The target was the retrovirus-related Pol polyprotein from transposon TNT 1-94 of sunflower, Helianthus annuus, possibly represented here by a single domain. Its site was a largely helical surface, with nonpolar side chains flanked by charged ones.

Target sequence: MNMENETGTLQKPPKLMGIEEYYGWKDRFENWVRANHLRSWECIEKKYVRPRTDLGVTKAISKLNDKERDMYKAEKMMISLLQQAVKEDIFILLQDDNTARSIWDALKVKFEGSEKMIKSKKTLLKKEFDLFSSLAGETSKKLIERYCHLIRSMSLLGIEKTQDEWVDKLADALP

Starting minibinder, 67 residues: SEEYIELAEEILEVFGKEAEEDLEEAEDSDDDDDDESERLARAAIQLINIAVQLVFRLIRRFAERNR

The predicted pose of the binder on its target:
Amino acid sequence: MNMENETGTLQKPPKLMGIEEYYGWKDRFENWVRANHLRSWECIEKKYVRPRTDLGVTKAISKLNDKERDMYKAEKMMISLLQQAVKEDIFILLQDDNTARSIWDALKVKFEGSEKMIKSKKTLLKKEFDLFSSLAGETSKKLIERYCHLIRSMSLLGIEKTQDEWVDKLADALP
Amino acid sequence: SEEYIELAEEILEVFGKEAEEDLEEAEDSDDDDDDESERLARAAIQLINIAVQLVFRLIRRFAERNR
């Protein structure tokens, strides 16, 4: 239903909908920006630096030549596209020195390690589920508590199983 | 026979308490767009659905053993 958010439109870039979708989103976002705003993507490849006067002072925007102005506009567009692609509460946390490159780098730091960790955690939880059984001397209440916490953790990470699979596992472990 | 009743009560108590805590945590979120709040609510619904099905399974086991 919300395919516009995943793939973008001619005017709006693909949106990052969740941490699990980061790598798929990253590829789609890059391709979309390169296809529609190529000069702005150059600001990701090479960090934008405001032009300076011979005295080392940042040039006023009114003093930029045509090439400098084009890059300035491209930089501001790239920041705007990043802001549109992520939720506001996440975007605020990514701002460091207000360049498109720094925002992109912060996004990668935040999500690239997290996705690998999430994949590893899903694998471990699936293994724990497969091996789930009662422990020696364990009360039924403790068994039920352990299982409840396990399936909650799996549900929070979006691991899908049928209701029969969820129910059968505990039913088989109960005496 | 009372073993199945006690087990059913434990299932409902444990799953119900955890689901209630997740719903309370989801309501304490500051923003309706919070993905964590939505995941908590889904987890709570899943816990309730499983608990209900487990209780039905225990009732059926008891009925089968007494026939």

The binder's first helix lay along target S140 to R152, while its second covered I151, L156 and the stretch from W166 to A171. Each step mutated the best design so far, called the template. All structures and binding outcomes were computed, and none came from experiment.

## Step 1: I11F/D22K

Relative to the starting template, the predicted outcome of I11F/D22K was a large loss. Binder I11 had rested against target I144, and D22 had formed a salt bridge with target R152. The variant could not be placed reliably, so its contacts were unknown. Crowding by the ring and repulsion between lysine and arginine were both plausible causes.

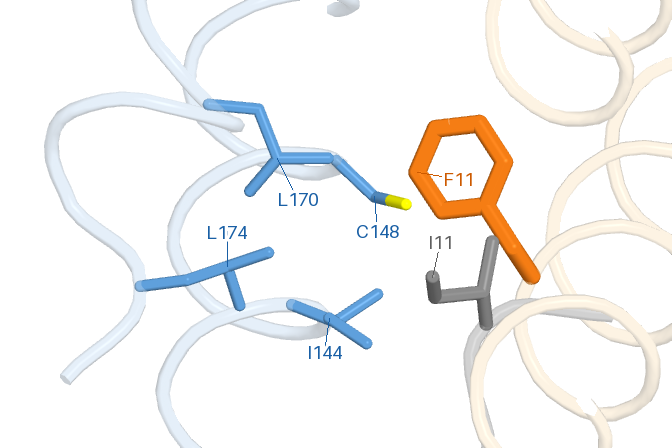
I11F beside target I144, C148, L170 and L174, with the old side chain gray, the new one orange and target residues blue. The close-ups each come from a single predicted structure, whose polar contacts are dashed; the description keeps to bonds found in a majority of the models.

## Step 2: L47I/N49G

For L47I/N49G, the computed verdict was a large loss. Binder L47 had contacted target C148 and I151, whereas isoleucine met R152 instead. Position 49 only grazed target Q163 in either form. Branching near the backbone may have spoiled the fit, and glycine may have destabilized the helix.

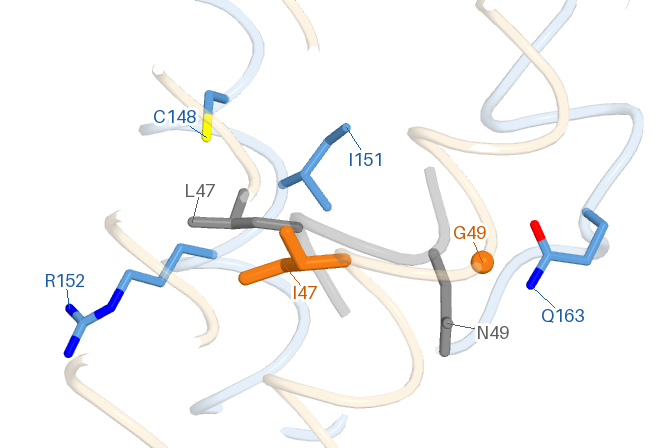
L47I/N49G with target C148, I151, R152 and Q163.

## Step 3: E18D/D35Q

The E18D/D35Q variant was predicted to bind more weakly than the template. Shortening binder E18 exchanged its salt bridge to target R152 for a hydrogen bond to H149. Neutral Q35 gave up the bridge to target K87 and only skimmed the region around M17. Lost charge pairing offered a possible explanation.

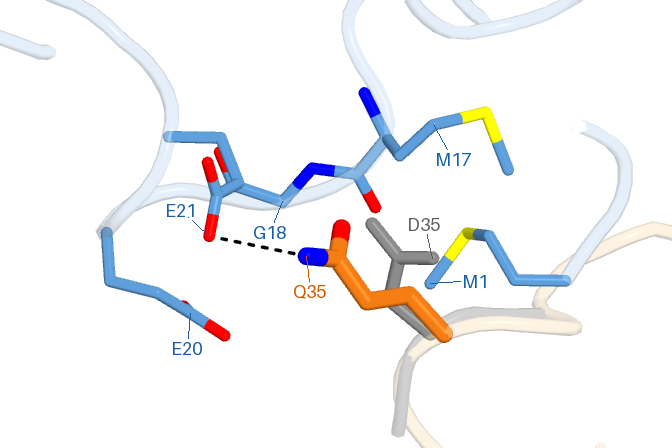
D35Q near target M1, M17, G18, E20 and E21, with the old binder superimposed on the new pose.

## Step 4: V14F/R57Q

With V14F/R57Q, predicted affinity fell sharply. Binder V14 had nestled among target I144, E145 and C148, but phenylalanine retained only E145, suggesting that the ring did not fit. Q57 touched target V167 in place of the arginine's salt bridge to D168.

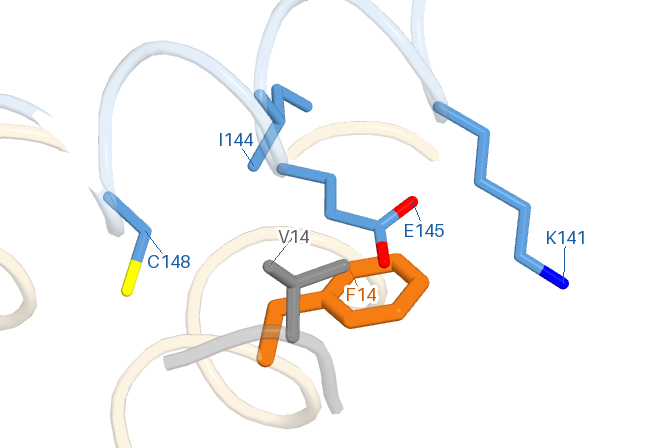
V14F with target K141, I144, E145 and C148.

## Step 5: I11V/Q53A

Against the template, the modelled outcome of I11V/Q53A was a gain. The smaller V11 preserved contact with target I144, while binder position 53 moved from target V167 to Q163. Trimming may have eased the fit, and alanine favors helices, but the contacts gave no clear explanation. Both mutations entered the template.

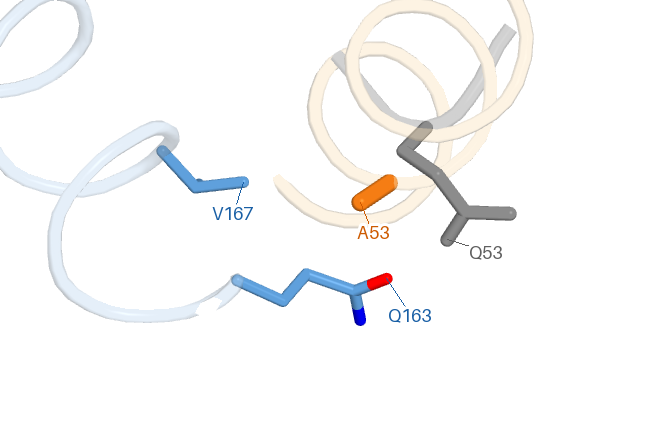
Q53A with target Q163 and V167.

## Step 6: V14H/D22Q

The predicted verdict on V14H/D22Q was a large loss. Histidine reached target K141, I144 and E145 but, like phenylalanine, lost C148. Q22 reduced the salt bridge with target R152 to a hydrogen bond, although binder E21 and E25 now paired with that arginine. The result again suggested that rings suited position 14 poorly.

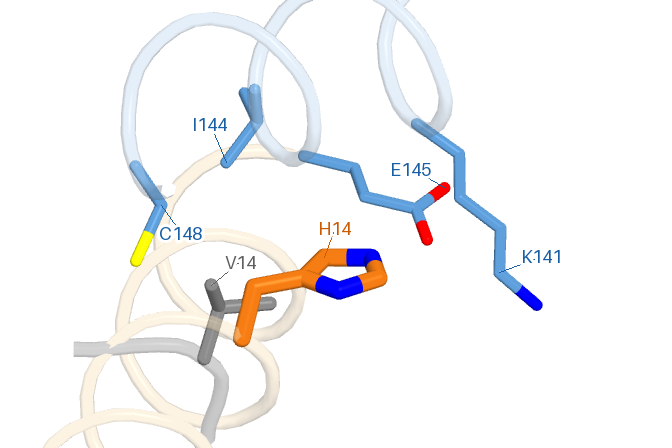
V14H with target K141, I144, E145 and C148.

## Step 7: L7F/R57V

The L7F/R57V variant was a weaker predicted binder than the template. F7 added target S140 and I144 to the leucine's contact with L174. V57 kept target V167 but could not bridge to D168. The ring's wider contact was either unhelpful or outweighed by the change at 57.

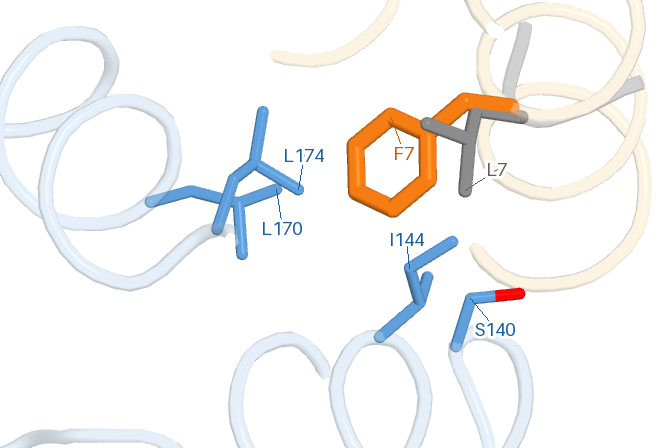
L7F with target S140, I144, L170 and L174.

## Step 8: D22E/R57L

As a result of D22E/R57L, computed affinity decreased. E22 retained the salt bridge to target R152. L57, however, lost the D168 bridge and scarcely reached target V167 and A171, while binder R61 lost its hydrogen bond to the A171 backbone. These changes pointed toward position 57 without isolating it.

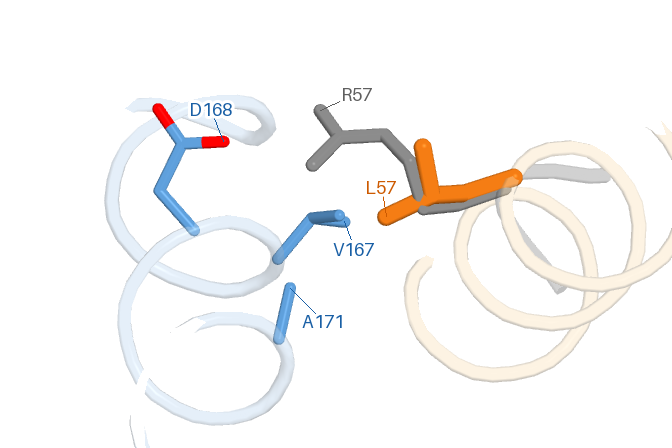
R57L with target V167, D168 and A171.

## Step 9: R39F/I50M

Compared with the template, R39F/I50M gave a large predicted loss. The partners of both binder positions were unchanged: target L156 for 39, and I151 and W166 for 50. Nearby, binder A43 lost L156. Altered shape may have disturbed the packing, but the contacts hardly explained so large an effect.

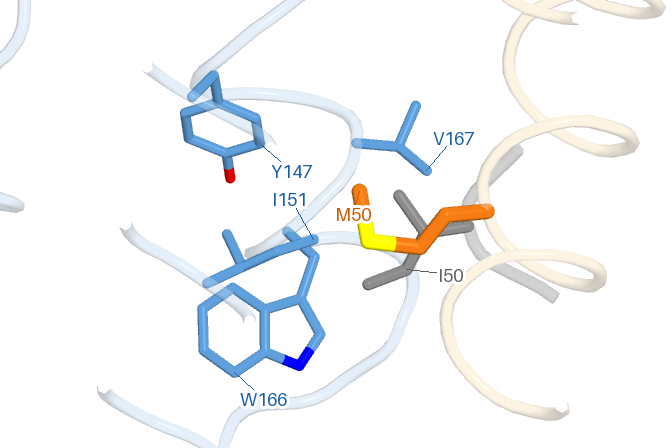
I50M with target Y147, I151, W166 and V167.

## Step 10: L7N/E18S

For L7N/E18S, the modelled verdict was a gain. N7 still touched target L174. Binder E18, which in this template contacted target C148 and hydrogen-bonded to H149, became a serine that made little contact. Elsewhere, binder L58 reached L174 and R61 paired with target D172, so a small repositioning may have helped. Both mutations were carried forward.

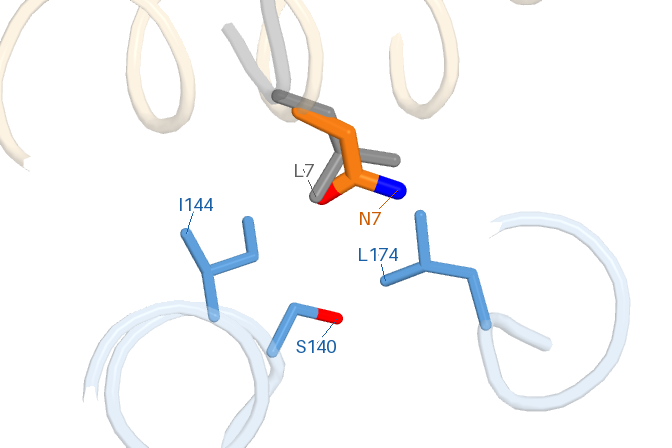
L7N with target S140, I144 and L174.

## Step 11: K17R/N49D

The K17R/N49D variant was about equal to the template in predicted binding. Binder position 17 had no persistent target partner with either basic residue, and position 49 only brushed target Q163. Both seemed peripheral, and the template was retained.

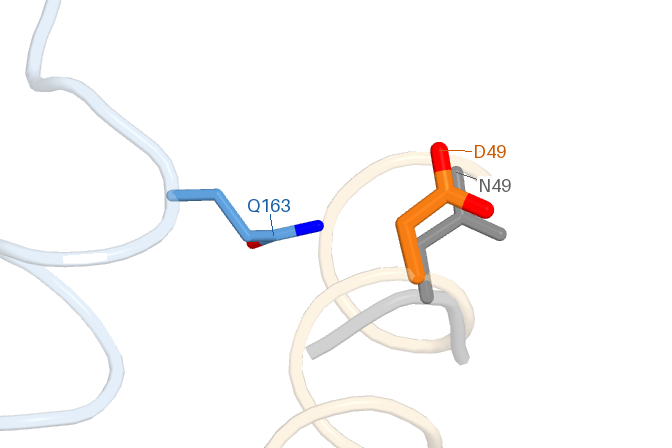
N49D beside target Q163.

## Step 12: K17R/R39L

With K17R/R39L, predicted affinity held roughly steady. R17 again found no lasting partner, and binder position 39, by now only grazing target L156, did the same as leucine. A nonpolar side chain apparently offered little at this edge, and neither mutation was kept.

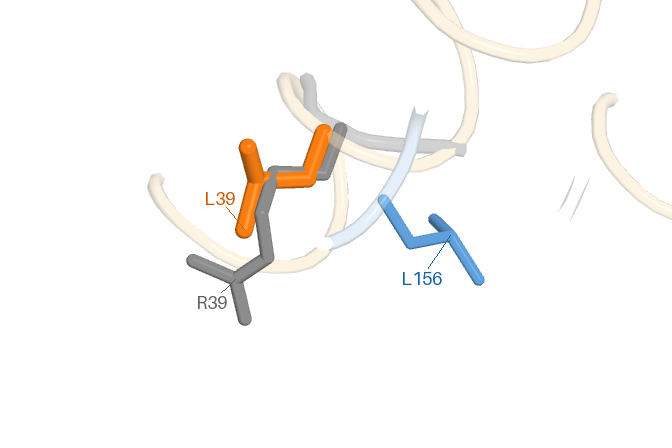
R39L beside target L156.

## Step 13: F15L/N49Q

Relative to the template, the computed outcome of F15L/N49Q was a large loss. Binder F15 had spanned target I144, C148 and I151. Leucine lost I144, and neighboring binder V14 lost target I144 and E145. Since Q49 remained marginal beside target Q163 and N49D had been tolerated, removal of the ring was the likelier cause.

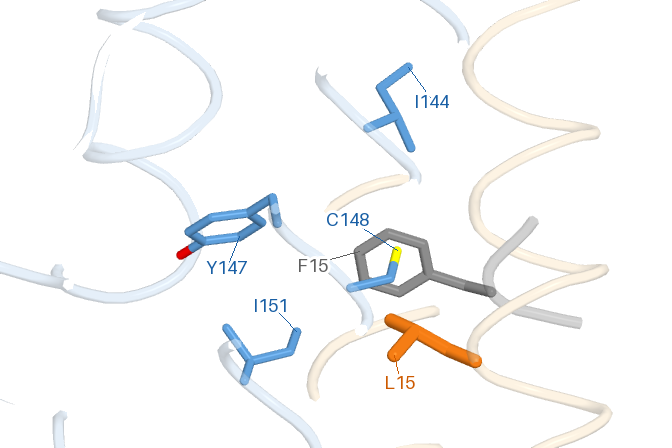
F15L with target I144, Y147, C148 and I151.

## Step 14: N7H/I50Y

The predicted verdict on N7H/I50Y was a large loss. H7 added target P175 to L174, and Y50 kept target I151 and W166 while gaining a hydrogen bond to the latter. These added contacts did not account for the result. Together with I50M, it suggested that position 50 preferred a compact, branched side chain.

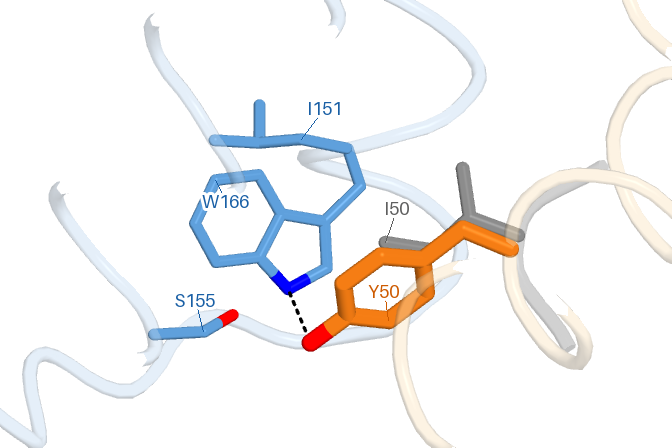
I50Y with target I151, S155 and W166.

## Step 15: Q46F/R57M

The Q46F/R57M variant was a stronger predicted binder than the template. F46 gave up the glutamine's hydrogen bond to target S155 but lay against I151, S155 and W166. M57 exchanged the D168 salt bridge for packing against target A171, while keeping V167. Binder N7 and E10 also gained hydrogen bonds to target S140. Better coverage of the nonpolar surface probably outweighed the lost polar bonds, and both mutations were adopted.

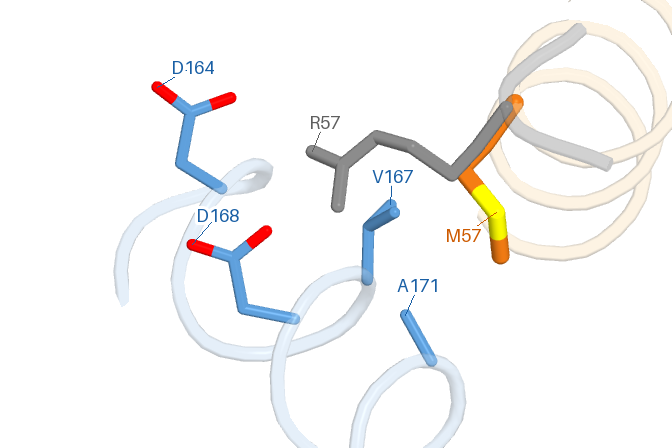
R57M with target D164, V167, D168 and A171.

## Step 16: E10Q/R67Q

Following E10Q/R67Q, computed affinity was essentially unchanged. Q10 stayed against target K141, but both it and binder N7 lost their hydrogen bonds to target S140, which therefore appeared dispensable. Position 67, at the binder's tail, had no stable contact before or after. The template stood.

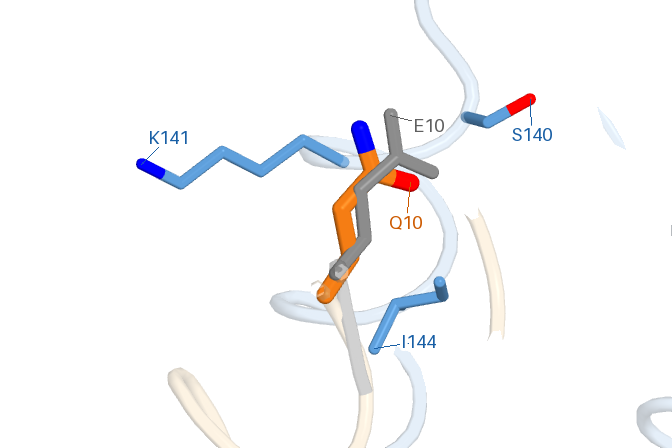
E10Q with target S140, K141 and I144.

## Step 17: K17R/N49D

Against the current template, the predicted outcome of K17R/N49D was neutral. Binder position 17 remained without a steady partner, and D49 gained only a glancing contact with target Q163. As in step 11, both positions seemed to lie outside the working interface, and the pair was not adopted.

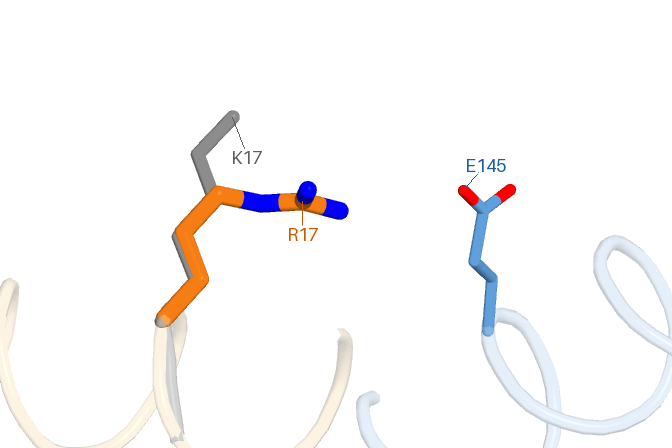
K17R near target E145.

## What the predictions favored

The best design was the template from step 15, carrying L7N/I11V/E18S/Q46F/Q53A/R57M. It was predicted to bind far better than the starting design, with a confidently modelled interface.

Final sequence: SEEYIENAEEVLEVFGKSAEEDLEEAEDSDDDDDDESERLARAAIFLINIAVALVFMLIRRFAERNR

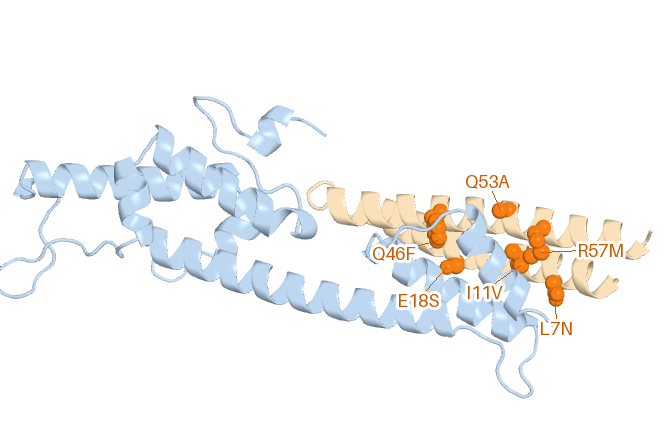
The final complex, with the target pale blue, the binder pale orange and side chains that differ from the start as orange spheres.

Because mutations came in pairs, preferences at single positions remained inferences. The predictions favored a closely fitted nonpolar core. On the binder's first helix, this meant compact valines at 11 and 14 against target I144, and an aromatic F15 spanning I144, C148 and I151. On the second, it meant F46 and I50 against target I151 and W166, L47 against C148 and I151, a small A53 beside Q163, and L54 with a long, flexible M57 over V167, L170 and A171.

Around this core, the favored design kept binder E13, D22 and D35 opposite target K141, R152 and K87, with small polar residues at 7 and 18. Binder positions 10, 17, 39, 49 and 67 each tolerated some substitution, and the salt bridge to target D168 was not required.

Changes to avoid, on this evidence, included rings at binder positions 7, 11 and 14, removal of the ring at 15, isoleucine at 47, methionine or tyrosine at 50, glycine within the second helix, and loss of the acids at 22 and 35. Additional contacts alone did not ensure better predicted binding, which appeared to depend more on how well each side chain fitted the surface.